# Shaping an antibody against a CpXC domain protein

Our target is a CpXC domain-containing protein from Methanosarcina, possibly just one domain of it. The site we are looking at is mostly loops, with a little strand and helix, and our binder is an antibody Fv.

Target sequence: MNNTKSCEVRCTKCRNWFSSQLLQFEDEESFLHSIMYKNREPCPYCNAVVTYDKEIMRFVEKDGTGKVVKETRYLYDF

Starting antibody: VH: QVQLQESGPGLVKPSETLSLTCTVSGGSISGYQLSWIRQPPGKGLEWIGYIIYGVGTNYNPSLKSRVTISVDTAKNQFSLNLNSVTAADTAVYYCAREDPNVKKRGGEPDIDNVWGQGTPVTVSS VL: DIVMTQSPLSLPVTPGEPASMSCRSSQSLLNSLGYSLLDWYLQKPGQSPQLLIYLNSFRFSGVSDRFSGSGSGTNFTLKISRVEAEDVGVYYCMQAKSPTETFGPGTKVDIK

In silico complex, binder last:
């Protein structure tokens, strides 16, 4: 069974992770090198419109049960 | 190429609803920010609001109680309704289709941004 | 709301010379990558606005390399390295950091 890959956003209101319906990447490298603009989506759990950039995004691989087995974050100390 | 054309009545009576339609040709409306902007005579640009189909809307707070933006995917159109108009709503109205994100990955950044030609609307008592 | 201001409101220019104009925001427009969510538009006389610069960093397709954006966070400058007659019009900055987008009042550029 192949793992699935998705780009997820963390809702700023309810704090749930959700899969982006606007922005997906083929691989971790594409995610890490993308440039964010006005990425905006409603959270499917609470309907808050989330404006997001890489700080509240993750690129994840999940196994056939939906368990996160790899997570890539854009993590910077500035 | 992608083209946007505003349509609707050029004259609206006070207290009535202003209804405008933007027809998109040569491209998709799905996945784009579909915006309405207006410009009163001799004044600057005022953002009215946008819709991203399947995602949601955001409206200028000063207009929010009177504004609705909607999509007709079958006709490849999006529309503006502005209720209870007054002379202050006299303006040129623009529609626009904008990328909400940068489309290129790992390469040179690129976005789509297309405006209609604008349609003048007069609210006359 | 994020308030945008621009200065000067009127900018007389001479063809062949450089020009610059300022835009300020009431809040930081930075994203996590250090780009500012600030766009520049030009509205030439009798035309609809056209995008010039997005993220205060990138020229939109077809825009001359005479145009550049500088500044960051809350203070921004649009520069024209050599003014041409076709550059006449009103220049607007616009913030997209907030879902409630706002335009500046504009800088009107005219030939002296």
């Amino acid at each position: 069974m192949n793992n699935t890959k998705s780009c997820e956003v963390r809702c700023t209101k309810c704090r749930n992770w959700f899969s982006s319906q606007l922005l997906q990447f083929e691989d971790e490298e594409s995610f890490l090198h993308s440039i964010m603009y006005k990425n905006r989506e409603p959270c499917p759990y609470c309907n808050a419109v989330v404006t997001y950039d890489k700080e509240i995004m993750r690129f994840v691989e999940k196994d056939g049960t939906g368990k996160v087995v790899k997570e890539t974050r854009y993590l910077y100390d500035f | 190429q992608v083209q946007l054309q505003e349509s609707g009545p050029g004259l609206v009576k006070p207290s009535e609803t202003l209804s405008l339609t933007c027809t998109v040709s040569g491209g998709s409306i799905s996945g784009y920010q579909l915006s309405w902007i207006r410009q009163p005579p001799g004044k600057g640009l005022e953002w009215i609001g946008y819709i991203i189909y399947g995602v949601g809307t955001n409206y200028n707070p000063s207009l929010k109680s009177r504004v609705t933006i909607s999509v007709d995917t079958a006709k490849n159109q999006f529309s503006l309704n502005l209720n209870s108009v007054t002379a202050a709503d006299t303006a040129v109205y623009y529609c626009a289709r904008e990328d909400p994100n940068v489309k290129k990955r790992g390469g040179e950044p690129d976005i789509d941004n297309v405006w209609g030609q604008g349609t003048p609307v007069t609210v006359s008592s | 709301d994020i308030v945008m201001t621009q200065s000067p409101l009127s900018l007389p220019v001479t063809p062949g010379e450089p020009a610059s104009m300022s835009c300020r925001s009431s809040q930081s427009l930075l994203n996590s990558l250090g780009y500012s969510l600030l766009d520049w538009y030009l509205q030439k006389p009798g035309q609809s606005p056209q995008l010039l610069i997005y993220l205060n960093s990138f020229r939109f397709s077809g825009v001359s390399d005479r145009f550049s954006g500088s500044g960051s966070g809350t203070n921004f400058t649009l520069k024209i390295s050599r003014v041409e007659a076709e550059d006449v019009g009103v220049y607007y900055c616009m913030q997209a950091k907030s879902p409630t987008e706002t335009f500046g009042p504009g800088t009107k550029v005219d030939i002296k």

All the structures and binding effects here are computed, not measured in a laboratory. Antibody residues carry H: or L: for the heavy or light chain and are numbered sequentially along each, rather than by an antibody scheme. Residues without a prefix belong to the target. Each variant is built on the running best and compared with it.

## The target's I35 to R40 stretch

We begin with L:F58K/L:A96S/L:K97F. L:F58 rests on I35, L:A96 touches K38 and hydrogen-bonds to R40 through its backbone, and L:K97 grazes T51. Introduced into the binder, these mutations compromise predicted affinity, so we keep the starting design. No reliable pose emerges. Losing the aromatic ring against I35 may hurt, but we cannot separate the three changes.

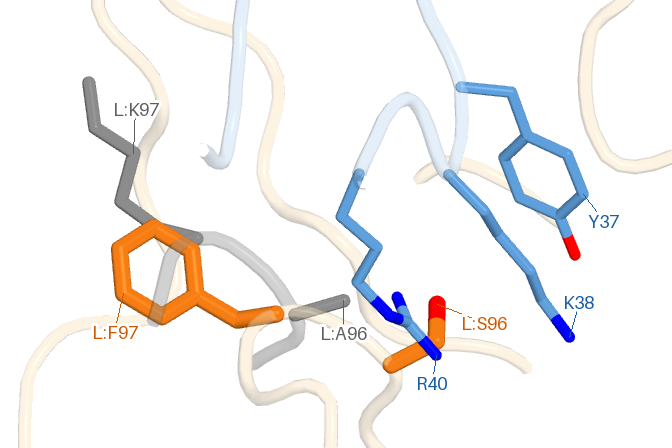
L:A96S/L:K97F near Y37, K38 and R40, with old side chains gray, new ones orange and target residues blue. Each close-up shows one of several predicted models, with close polar atoms joined by dashes; the text counts only contacts that most of the models share.

Now take H:Q33Y in CDR-H1, where the glutamine hydrogen-bonds to R40. Assuming the binder acquires it, the complex is expected to be more stable, and we carry it forward. The tyrosine lies against L22 and K38 and hydrogen-bonds to the backbone of K38 and R40. Nearby contacts rearrange, and L:D39 gains a salt bridge to K38. Tyrosine probably helps by adding a broad packing surface while still offering a polar tip.

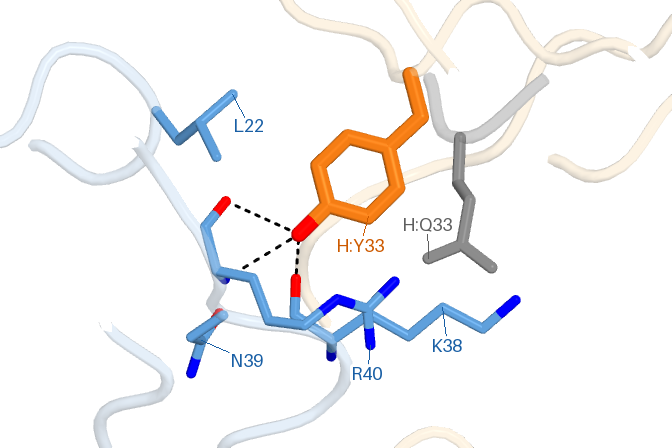
H:Q33Y with target L22, K38, N39 and R40.

In CDR-H3, H:V102W replaces a valine nestled against I35 and Y37. Judged against the running best, the predicted effect on binding is a reduction. We get no dependable structure, but the large indole may not fit where the compact valine does.

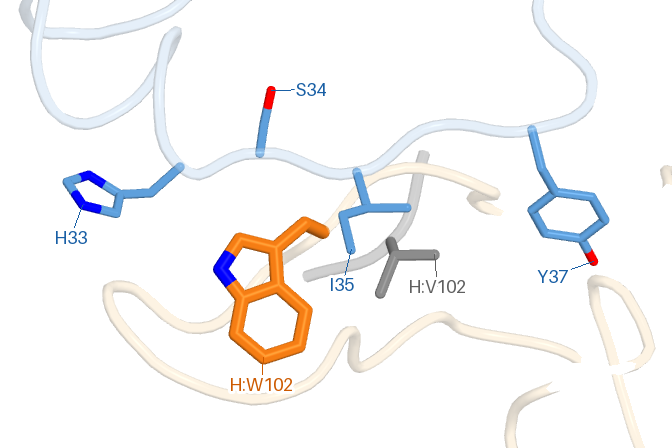
H:V102W with target H33, S34, I35 and Y37.

What about L:D39P? This aspartate touches Y37, hydrogen-bonds to it and pairs with K38. With the running best as the baseline, the mutation lowers computed affinity. The new pose is uncertain, though proline's side chain can supply neither polar interaction and may also distort the backbone.

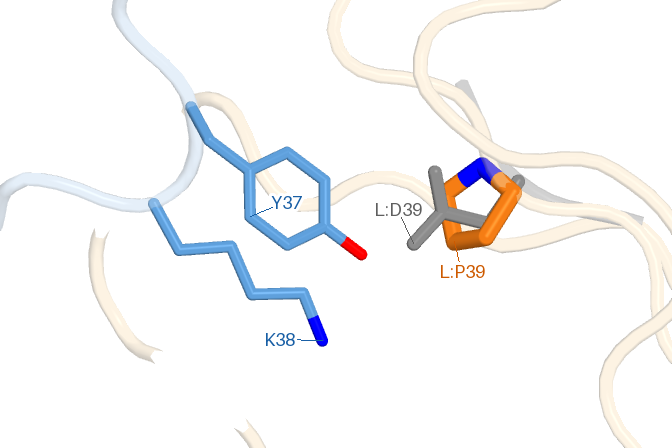
L:D39P laid onto the earlier design's pose, with target Y37 and K38.

## CDR-L1 and the loop around D53

Next comes L:N31Y, at an asparagine that only brushes M36 and D53. Introduced into the binder, it leaves predicted affinity about the same, and we keep the asparagine. The tyrosine contacts M36, Y52 and D53 and hydrogen-bonds to the Y52 backbone. Meanwhile, L:L33 leaves M36, and H:P100 trades its backbone bond to K38 for one to N39. The gains and losses may simply cancel.

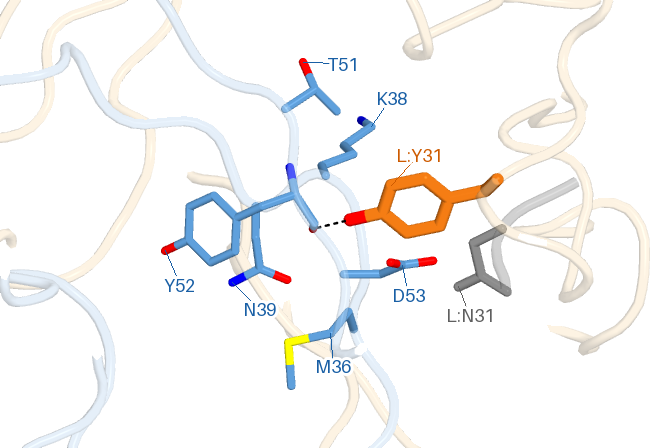
L:N31Y with target M36, Y52, D53 and their neighbors.

H:Y33W/L:S32L/L:Y54R spans both chains. H:Y33 holds L22, K38 and R40, L:S32 hydrogen-bonds to D53 and touches E55, and framework residue L:Y54 leans on Y37. With these mutations, the complex is predicted to be less stable. Tryptophan keeps only the K38 packing, and leucine keeps the backbone bond to D53 but lacks serine's side-chain bond. Arginine hydrogen-bonds to Y37, while H:I111 loses touch with that ring. The missing hydrogen bonds plausibly outweigh the new one.

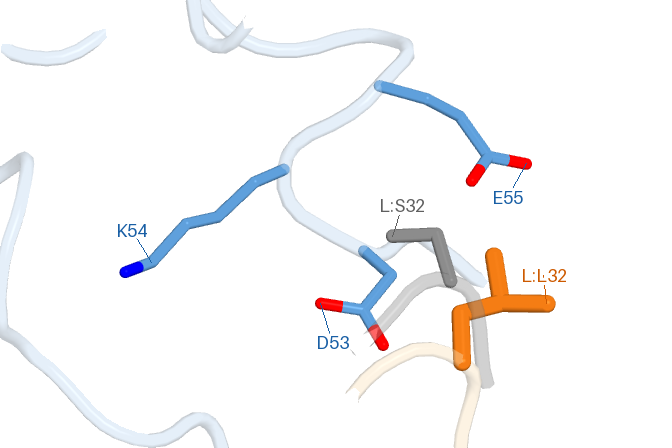
L:S32L with target D53, K54 and E55.

L:S32K changes that same serine beside D53 and E55, this time alone. Against the running best, the modelled effect is a reduction in binding, with no trustworthy pose. Lysine might seem suited to two acidic neighbors, but a short hydroxyl that reaches D53 may matter more than complementary charge.

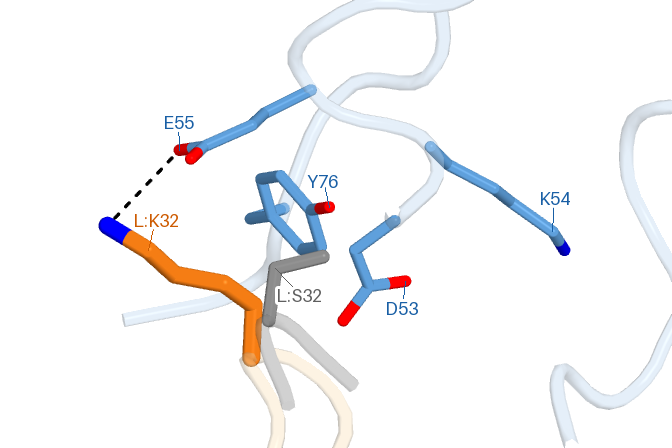
L:S32K with target D53, K54, E55 and Y76.

## CDR-H3 and its neighbors

Consider H:P109I, at a proline that now only skims I35. With the running best as the baseline, it lowers predicted affinity. No clear pose results, and so faint a contact does not explain the loss. Perhaps proline's rigidity helps shape the loop.

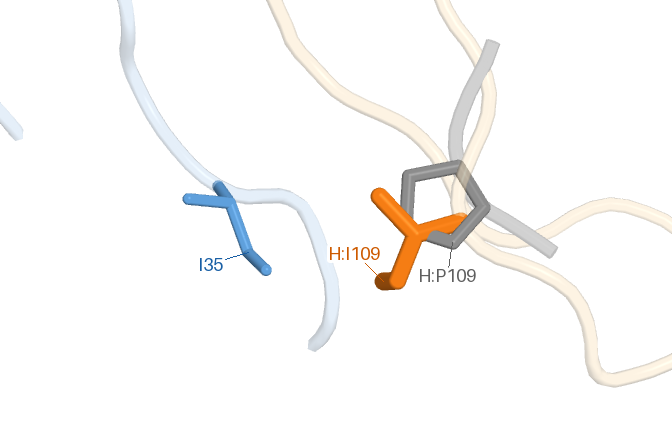
H:P109I with target I35.

Then we have H:P100Q/H:I111R/L:L37V. H:P100 touches L22 and shares a backbone hydrogen bond with K38, while H:I111 and L:L37 both press on Y37. Introduced together, the mutations severely compromise predicted affinity. The binder cannot be placed reliably, so a looser loop and poorer nonpolar packing around Y37 are only possible reasons.

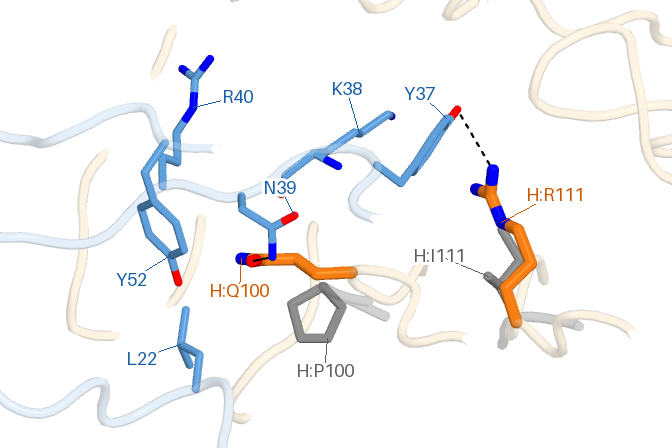
H:P100Q/H:I111R with target L22, Y37 to R40, and Y52.

## The K54 flank and the central stretch

Our next variant is H:G56I/L:L33D/L:S98A. H:G56 and L:S98 make glancing contact with P42 and R40 respectively, and L:L33 sits against M36, K54 and Y74. Assuming the binder acquires all three, the complex is predicted to be far more stable. They join H:Q33Y in the running best.

Isoleucine reaches E41 and V49, aspartate forms a salt bridge with K54, and alanine's backbone hydrogen-bonds to R40. H:N101 also gains a hydrogen bond to N39. Filling the space beside a glycine and pairing a charge with K54 could both help, though neither is tested alone.

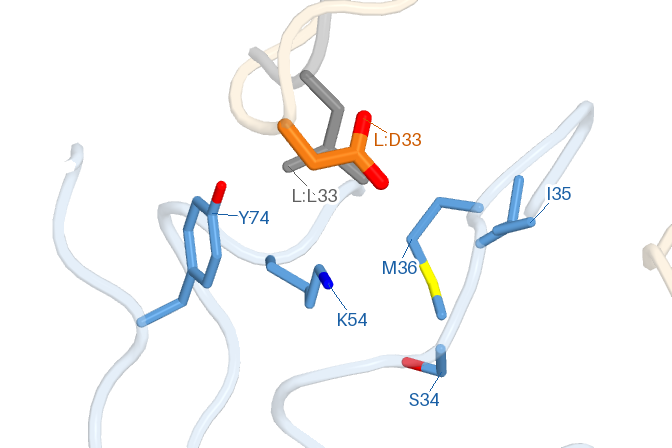
L:L33D with target S34, I35, M36, K54 and Y74.

From there, we try H:N101T/L:L37Q/L:L55V. The asparagine touches L23 and bonds to N39, and both leucines lie against Y37. Judged against the running best, the computed effect is a large reduction in binding. Threonine keeps L23 but loses N39, and H:P100 loses its backbone bond to K38. Glutamine and valine still touch Y37, and glutamine even adds hydrogen bonds to the M36 and K38 backbone. A polar side chain and a shorter one may cover the ring less well.

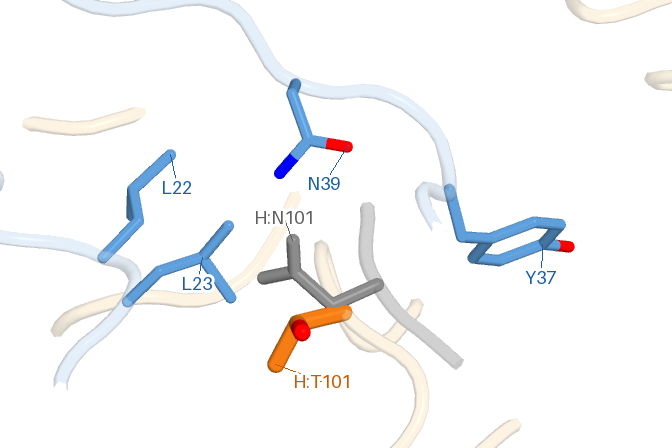
H:N101T with target L22, L23, Y37 and N39.

L:Y35D/L:D39G/L:F58R replaces two aromatic residues on I35 and the aspartate bonded to Y37. Relative to the running best, it sharply lowers predicted affinity. Arginine still reaches I35, but L:D35 and L:G39 make no lasting target contact. New heavy-chain contacts apparently cannot make up for what is lost at I35 and Y37.

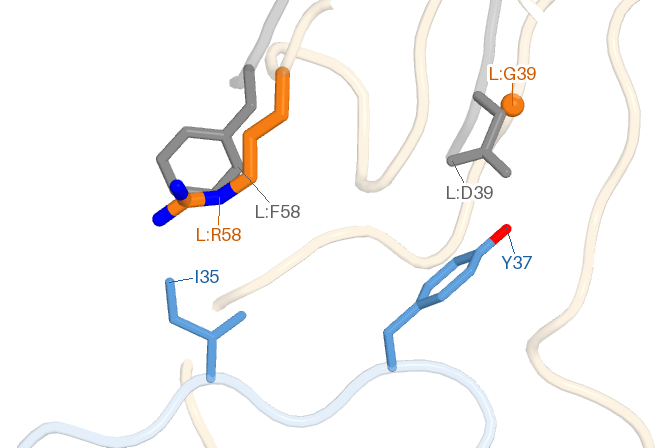
L:F58R/L:D39G with target I35 and Y37.

## The heavy-chain loops and CDR-L1

Now look at H:G31R/H:E98R/L:D33E. The glycine has no consistent partner, H:E98 forms a salt bridge with K38, and L:D33 forms one with K54. Introduced into the binder, these mutations greatly improve predicted affinity, and all three go forward.

The pose shifts. H:R31 lies along Q21, L22 and Q24. L:E33 keeps the K54 salt bridge, and its longer side chain also meets I35 and Y74 and hydrogen-bonds to the M36 backbone. H:R98 gives up the K38 bridge and only grazes Y37, while H:Y33 turns from K38 and R40 to bond with N39. Wider coverage of both flanks may explain the gain, but we cannot credit any one mutation.

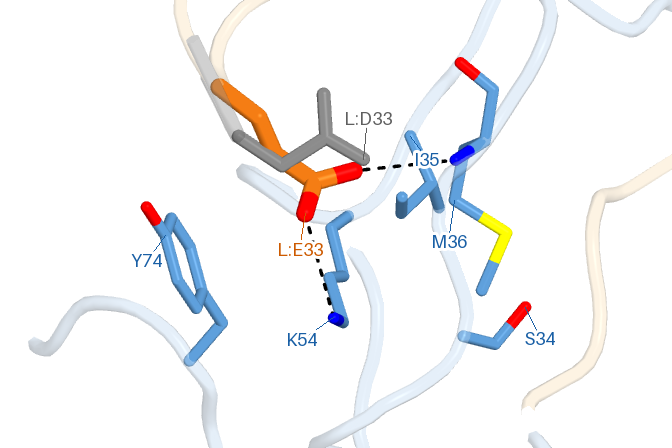
L:D33E with target S34, I35, M36, K54 and Y74.

In H:P100V/L:S32D/L:L37S, we replace a proline contacting L22, L23 and N39, the serine bonded to D53, and a leucine against Y37 and K38. With these changes, the complex is expected to be far less stable, and its pose is unresolved. Aspartate may repel D53 and E55, serine offers Y37 little nonpolar surface, and valine may loosen CDR-H3.

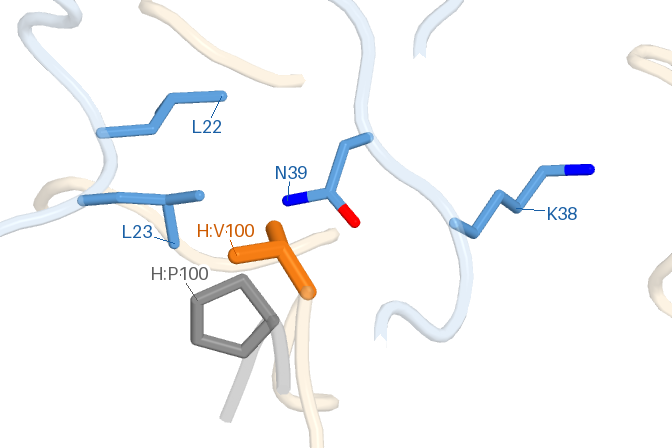
H:P100V with target L22, L23, K38 and N39.

H:I56L/L:N31D/L:Y35W alters an isoleucine on R40 and V49, an asparagine now bonded to the M36 backbone, and a tyrosine on I35. Judged against the running best, its predicted effect is a reduction in binding. Leucine and tryptophan keep those partners, but aspartate loses the M36 bond, and H:R31 slips off L22 and Q24. One plausible reason is that aspartate lacks asparagine's hydrogen-bond donor.

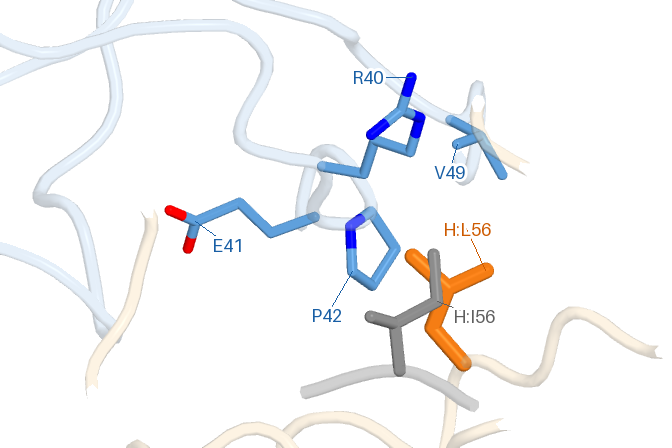
H:I56L with target R40, E41, P42 and V49.

## The whole interface

The best design overall carries H:G31R/H:Q33Y/H:G56I/H:E98R/L:L33E/L:S98A. It is predicted to bind far better than the start, with a confidently modelled interface.

Its sequence: VH: QVQLQESGPGLVKPSETLSLTCTVSGGSISRYYLSWIRQPPGKGLEWIGYIIYGVITNYNPSLKSRVTISVDTAKNQFSLNLNSVTAADTAVYYCARRDPNVKKRGGEPDIDNVWGQGTPVTVSS VL: DIVMTQSPLSLPVTPGEPASMSCRSSQSLLNSEGYSLLDWYLQKPGQSPQLLIYLNSFRFSGVSDRFSGSGSGTNFTLKISRVEAEDVGVYYCMQAKAPTETFGPGTKVDIK

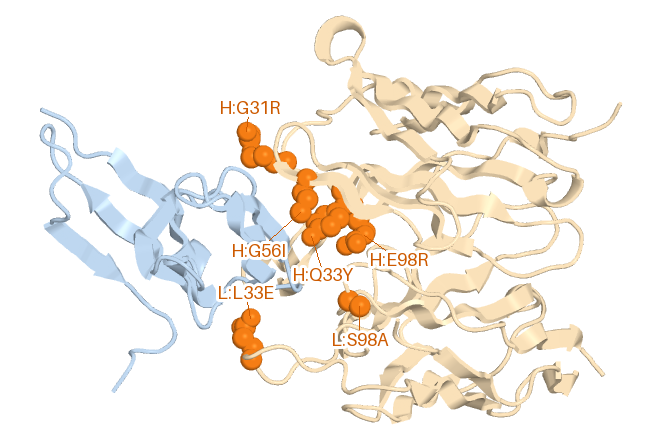
The final complex, with the target pale blue, the binder pale orange and side chains that differ from the start as orange spheres.

So what does this target want? At the center, the predictions favor nonpolar cover for I35 and Y37: a compact valine at H:102, isoleucine at H:111, leucines at L:37 and L:55, and aromatic rings at L:35 and L:58. Every variant that changes L:L37 fares far worse, though always alongside other mutations.

Around that center, they favor well-placed hydrogen bonds, from aspartate at L:39 to Y37, from serine at L:32 to D53, and from tyrosine at H:33, the only mutation that improves predicted binding on its own. On the flanks, the evidence comes from combinations, which favor an acid at L:33 facing K54, isoleucine at H:56 against V49, and a long side chain at H:31 reaching L22.

The predictions argue against great bulk at H:102, against replacing the prolines at H:100 and H:109, against larger or charged residues at L:32, and against stripping away the side chains that surround I35 and Y37.